Interviewer: How does a helical minibinder grip a surface where greasy side chains lie among charges and exposed strand backbone? That is the problem at this site on a DUF385 domain-containing protein from Actinomycetes.

The target is: MNTFQKSAAAFNKVFMVVMKAPVLDRVLGHSMGILTYTGRKSGKRITLPLAISRKGEHLKVRVAMPDKKNWWRNFVDGGGRVDVDLGGVRYSGLATATRDDRGRVSVDITVDH

The starting binder is: MEELKKILKEIKELAEEMAKNGDEAAVAYLDFIKFLENEGGGSEFIMFYRTKTILNAMYRQFKESGDEKMAEKAKEILKKLKALQ

The two are predicted to dock like this:
Amino acid sequence: MNTFQKSAAAFNKVFMVVMKAPVLDRVLGHSMGILTYTGRKSGKRITLPLAISRKGEHLKVRVAMPDKKNWWRNFVDGGGRVDVDLGGVRYSGLATATRDDRGRVSVDITVDH
Amino acid sequence: MEELKKILKEIKELAEEMAKNGDEAAVAYLDFIKFLENEGGGSEFIMFYRTKTILNAMYRQFKESGDEKMAEKAKEILKKLKALQ
């Protein structure tokens, strides 16, 4: 039994554990951040805890149960400005919400340079 | 874990008070808190981290809105959470 076979078995075991615990738990444990924005309807500053992933100069949020939530709707129609605290680092950028053909909603944040 | 679940209940009550006060963010906080209560939130370390993150976000929201009474409540709960470390 070589290292590749042991690694494959280890990945399967980890995957089964993750299936018993929500996959979101793992993401939230490592990449949980705080999003701040101005509510489009109320004009008030809103602060939310979210699972936030970093990919290059983008921060990404997958919206759980998007039809039960209104916050992401602030970022349709050309998007909206946000501040993000992630891992102790503050970012600012433009958040844009998109819905795919399966009804899933993602918010993409293009970080200012 | 039992102490962490008790703290999560205190945070839930604070989020319910946010909803009564008409705070727009209350729904998002309550959804996340209910997820942690019902799903277990993963390992104790992950649940602790998530609980701390929620509480810090609530504190920031209260400070931004000038709600010092709610901010103080969040701060007191944070002290209880830190005592579990």

Designer: It has to cover nonpolar surface while finding partners for the polar groups it takes out of water. All structures and binding effects here are computed predictions, not experimental measurements. Each mutant is compared with the template, meaning the best design so far.

Interviewer: What does the binder substitution G42I do?

Designer: G42 sits in a loop, with no lasting target contact. Predicted affinity is about unchanged. Isoleucine finds no steady partner either, so the starting design remains the template.

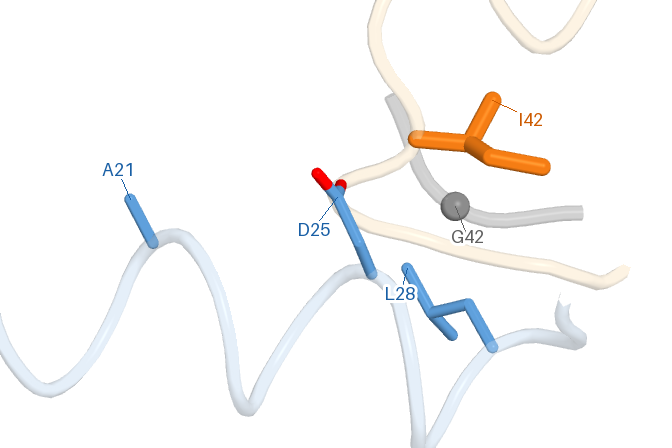
G42I near target A21, D25 and L28, with the old side chain gray, the new one orange and target residues blue. The close-ups each come from a single predicted structure, whose polar contacts are dashed; the discussion ignores those that don't recur across predictions.

Interviewer: And R50K, in helix 3?

Designer: R50 forms a salt bridge with target D25 and rests against target M32. The mutant comes out level in the prediction. Lysine keeps only the M32 contact, and the pose shifts, costing binder Y49 a hydrogen bond and binder R60 a salt bridge. Why these losses are tolerated is unclear. R50 stays.

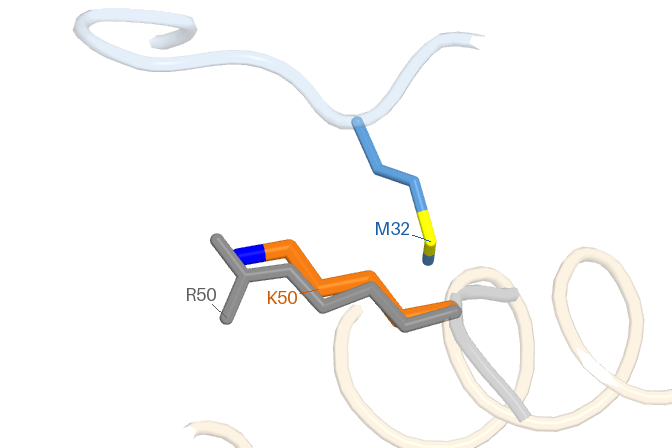
R50K beside target M32, with the old binder laid onto the new pose.

Interviewer: What about A28N, in helix 2?

Designer: A28 lies against target L48. Predicted affinity rises sharply. In a shifted pose, asparagine keeps that contact, reaches target K69 and hydrogen-bonds to target W71, although binder E24 loses its hold on target S42 and I46. A short polar side chain probably suits the tryptophan's ring NH. This mutant becomes the template.

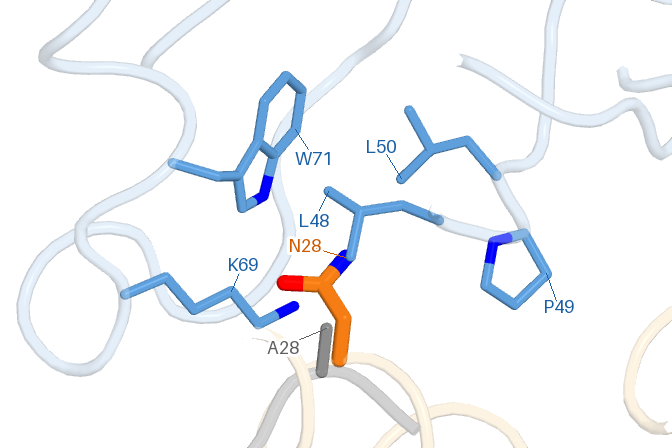
A28N among target L48, P49, L50, K69 and W71.

Interviewer: How does T53A fare?

Designer: T53, in helix 3, touches target M32 and I34. The substitution is expected to reduce affinity greatly. Alanine reaches only M32, and the binder moves. Threonine's branched side chain seems to fill space that a methyl group cannot.

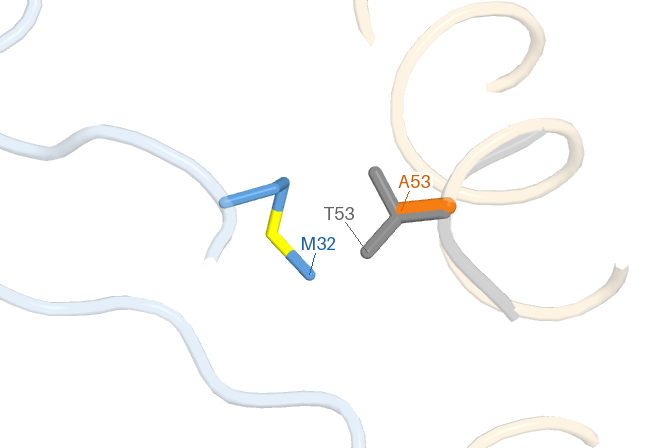
T53A beside target M32, with the old binder laid onto the new pose.

Interviewer: Further along that helix, what about R60Y?

Designer: R60 pairs with the negative charge of target D85. Predicted affinity falls. Tyrosine merely grazes target T47, and the pose changes. A neutral ring cannot replace the salt bridge, which may explain the loss.

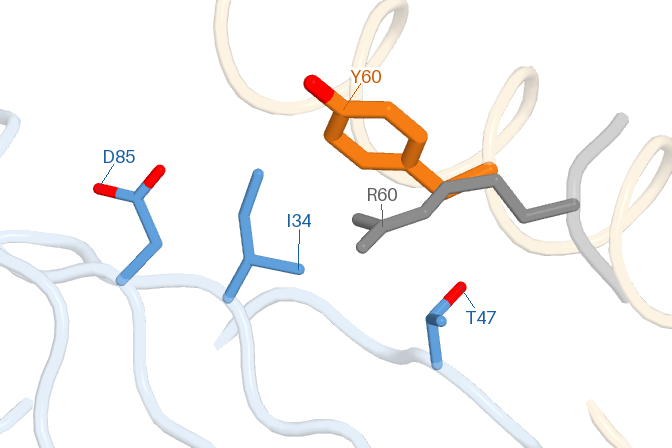
R60Y with target I34, T47 and D85.

Interviewer: What happens with I46V?

Designer: Binder I46, early in helix 3, contacts target V27. The mutant is about as likely to bind, by the model. Valine brushes target L28 instead, suggesting that the exact fit matters little here. The template keeps isoleucine.

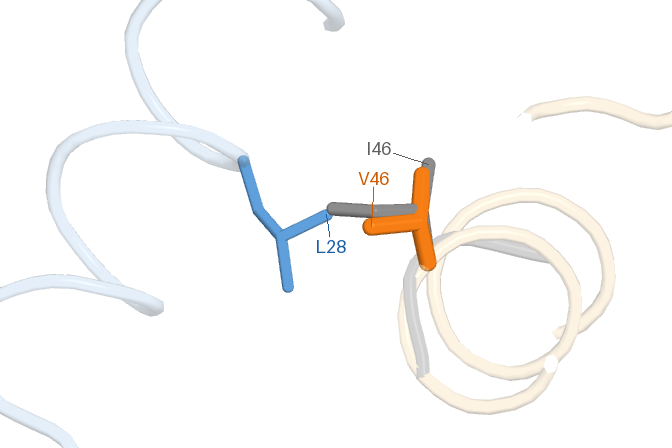
I46V near target L28, with the old binder laid onto the new pose.

Interviewer: And R60L?

Designer: This again replaces the arginine paired with target D85, and it comes out behind in the prediction. Leucine settles against target T47 in an altered pose, while binder I54 leaves target P49. Nonpolar contact apparently does not compensate for the charge pair.

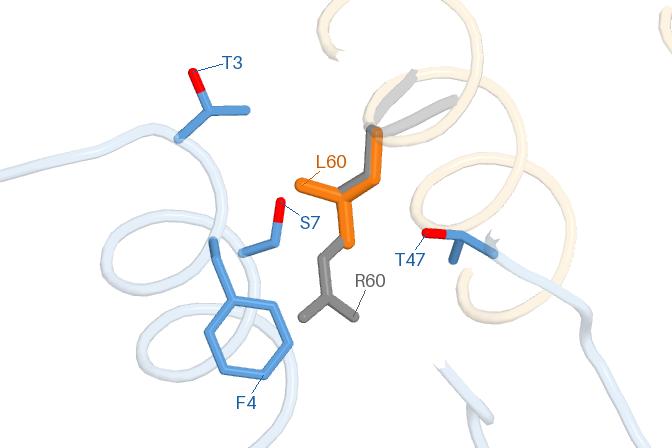
R60L with target T3, F4, S7 and T47, the old binder laid onto the new pose.

Interviewer: What does E24H do?

Designer: In the template, E24 of helix 2 only skims target I46 and N70. Predicted affinity falls steeply. Histidine holds no steady contact, and the pose shifts. Losing the negative charge could matter, but such faint contacts do not explain so large an effect.

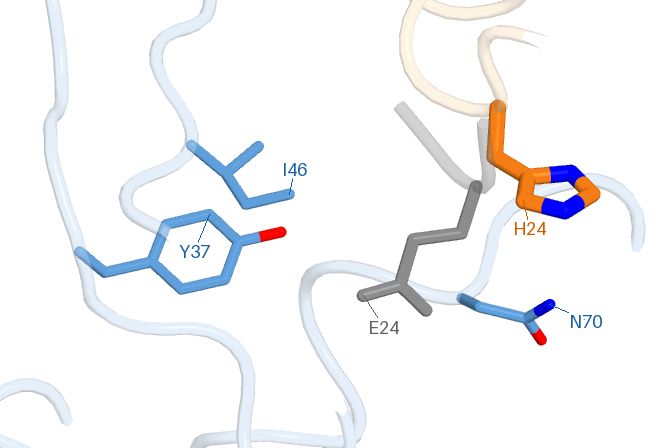
E24H near target Y37, I46 and N70.

Interviewer: How about N28D?

Designer: N28 touches target L48 and K69 and hydrogen-bonds to target W71. Predicted affinity holds roughly steady. Aspartate lies against L48 and W71 and preserves the bond. Both side chains offer an acceptor oxygen at similar reach, which is probably what counts. The template retains asparagine.

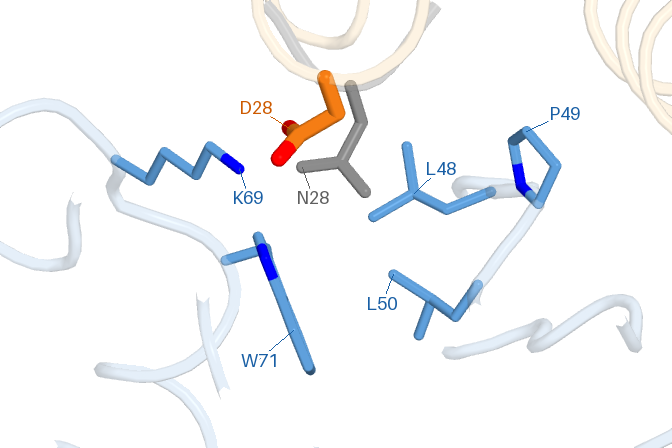
N28D among target L48, P49, L50, K69 and W71.

Interviewer: And I46F?

Designer: The isoleucine it replaces leans on target V27. Little change in affinity is expected. Phenylalanine finds no stable contact, so with smaller and larger residues both tolerated, this position looks peripheral. The template is unchanged.

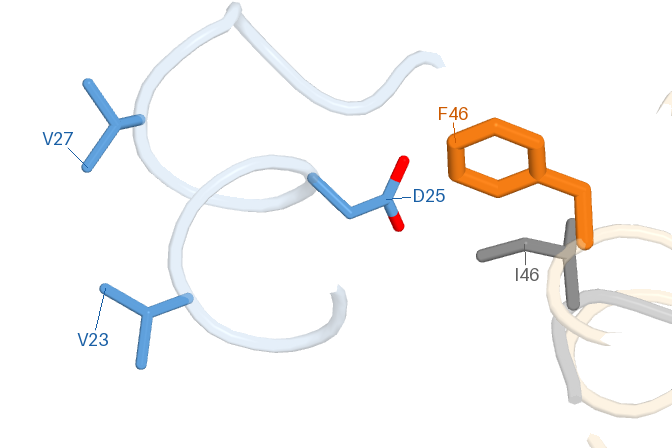
I46F near target V23, D25 and V27.

Interviewer: What follows from A57E?

Designer: A57, in helix 3, nestles against target I34 and P49. The mutant is far less likely to bind, by the model. No reliable pose emerges, so its contacts are unknown. A long, charged side chain probably cannot fit this close nonpolar spot.

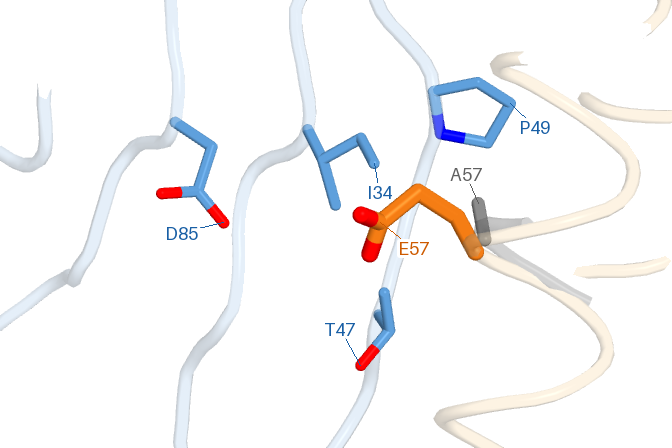
A57E laid onto the earlier design's pose, with target I34, T47, P49 and D85.

Interviewer: What about R60H?

Designer: Arginine's partner here is target D85. The substitution is expected to reduce affinity. Histidine makes no persistent contact, and the binder repositions. Tyrosine, leucine and histidine all lack arginine's long, positively charged reach, a plausible common cause.

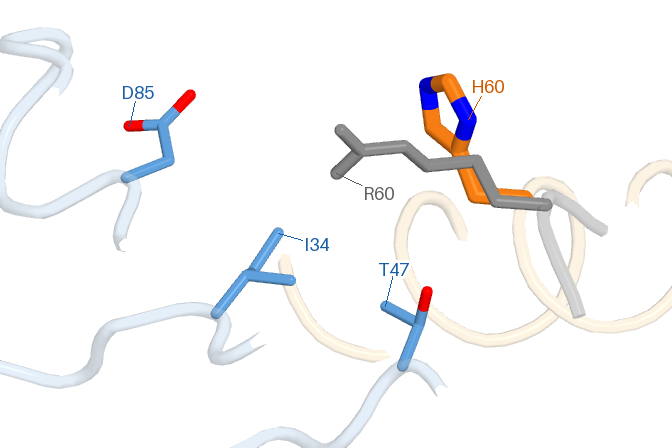
R60H with target I34, T47 and D85.

Interviewer: How does Y29H compare?

Designer: Y29, in helix 2, hydrogen-bonds to the backbone of target T47 and covers target P49. The mutant comes out far behind in the prediction and cannot be placed with confidence. Histidine may be too short to supply both the bond and the ring packing.

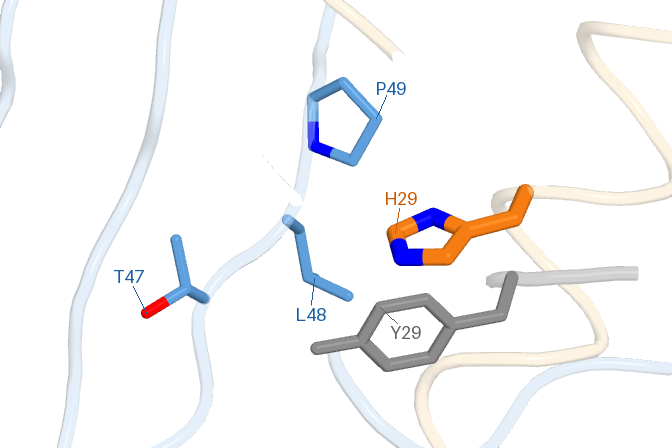
Y29H beside target T47, L48 and P49.

Interviewer: And Q61R?

Designer: Q61 also bonds to the backbone of target T47, from helix 3. Predicted affinity falls. Arginine only brushes target I46 and T47, and binder I54 loses target P49, although binder E64 gains a hydrogen bond to T47. Glutamine's amide seems better matched to that backbone.

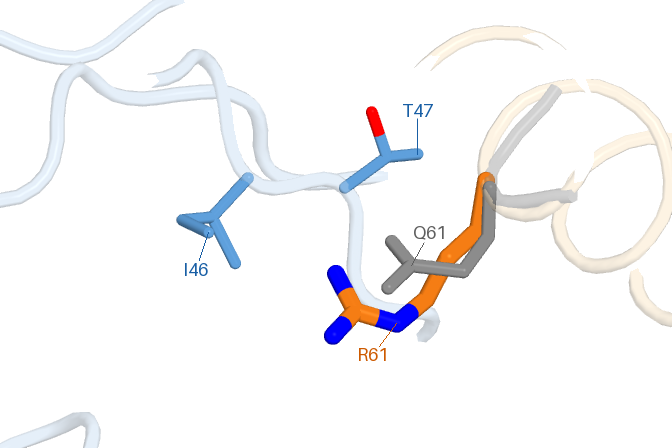
Q61R near target I46 and T47, with the old binder laid onto the new pose.

Interviewer: What does F32A do?

Designer: Binder F32, in helix 2, presses on target M32 and P49. The mutant comes out ahead in the prediction. Alanine keeps P49, and binder T53 gains contact with target G33, while binder D31 loses target M65 and binder Y49 loses its bond to the target M32 backbone. Removing the ring may let the helices seat more comfortably. F32A joins A28N in the template.

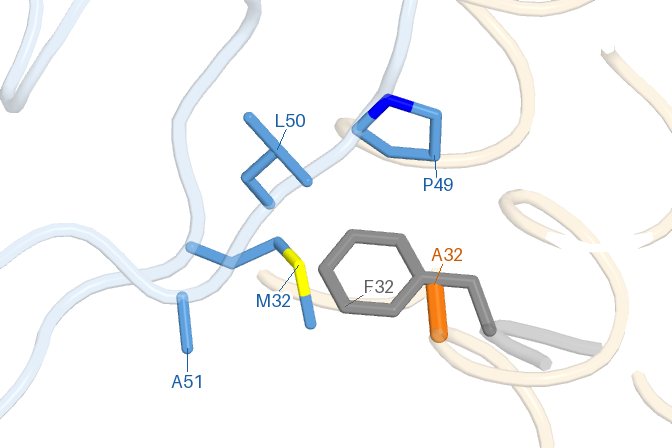
F32A with target M32, P49, L50 and A51.

Interviewer: What about N28A on this template?

Designer: Here N28 touches target L48 and bonds to target W71. Predicted affinity falls a long way, and no dependable pose is found. Alanine cannot make that hydrogen bond, which supports the idea that asparagine and aspartate both work through it. N28 stays.

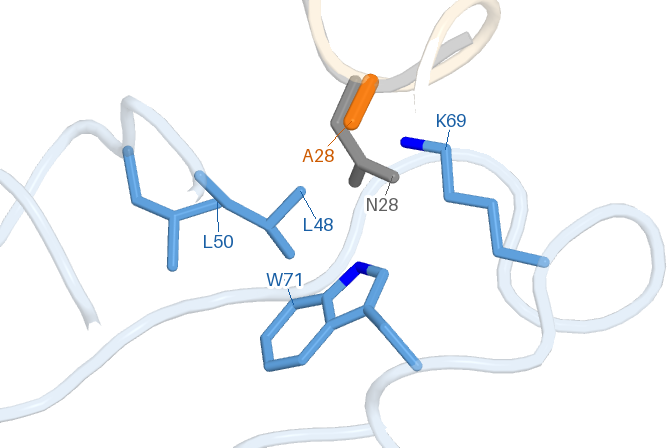
N28A among target L48, L50, K69 and W71.

Interviewer: And L36V?

Designer: L36, in helix 2, has no consistent contact with the target. The mutant is more likely to bind, by the model. Valine makes only glancing contact with target M32, too little to explain the gain. The substitution is carried forward.

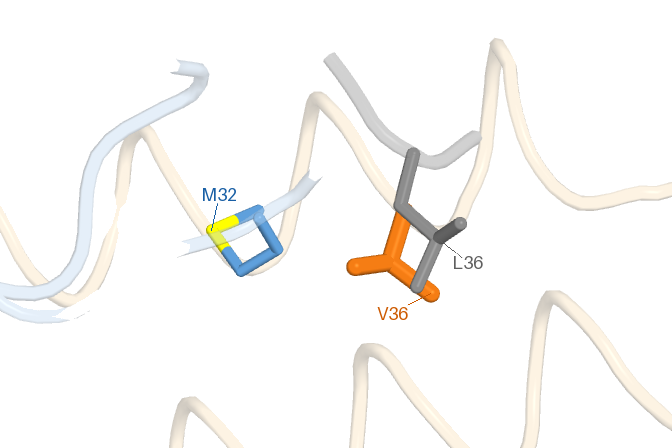
L36V near target M32.

Interviewer: Which design is best overall?

Designer: A28N+F32A+L36V, which comes out far ahead of the start in the prediction and has a confidently modelled interface.

Its sequence is: MEELKKILKEIKELAEEMAKNGDEAAVNYLDAIKFVENEGGGSEFIMFYRTKTILNAMYRQFKESGDEKMAEKAKEILKKLKALQ

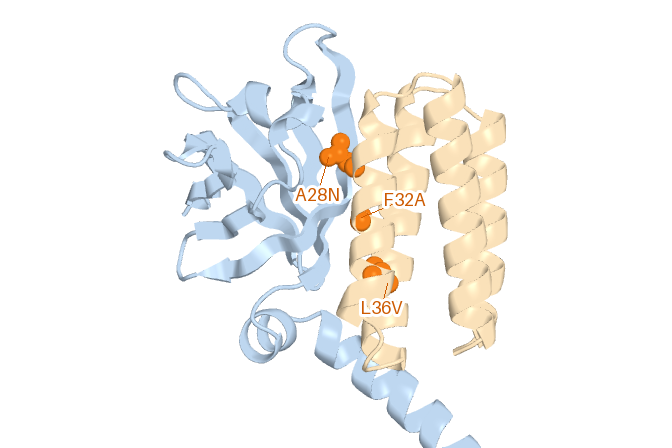
The final complex, with the target pale blue, the binder pale orange and side chains that differ from the start as orange spheres.

Interviewer: So what does this target want from a binder?

Designer: The predictions favor two helices covering target M32, I34, L48 and P49, with well-placed polar groups around that patch. On helix 2, they favor a short hydrogen-bond acceptor, asparagine or aspartate, at 28 for target W71, and tyrosine at 29 for the target T47 backbone. On helix 3, they favor glutamine at 61 for that same backbone and arginine at 60 for target D85.

Over the patch, fit appears to matter more than bulk: alanine at binder positions 32 and 57, but threonine at 53. Valine at 36 and glutamate at 24 are also preferred to the alternatives tried, for unclear reasons, while binder positions 42, 46 and 50 tolerate their substitutions. The predictions argue against putting a long, charged residue at 57, trimming 28 or 53 to alanine, or giving up the polar partnerships at 29, 60 and 61.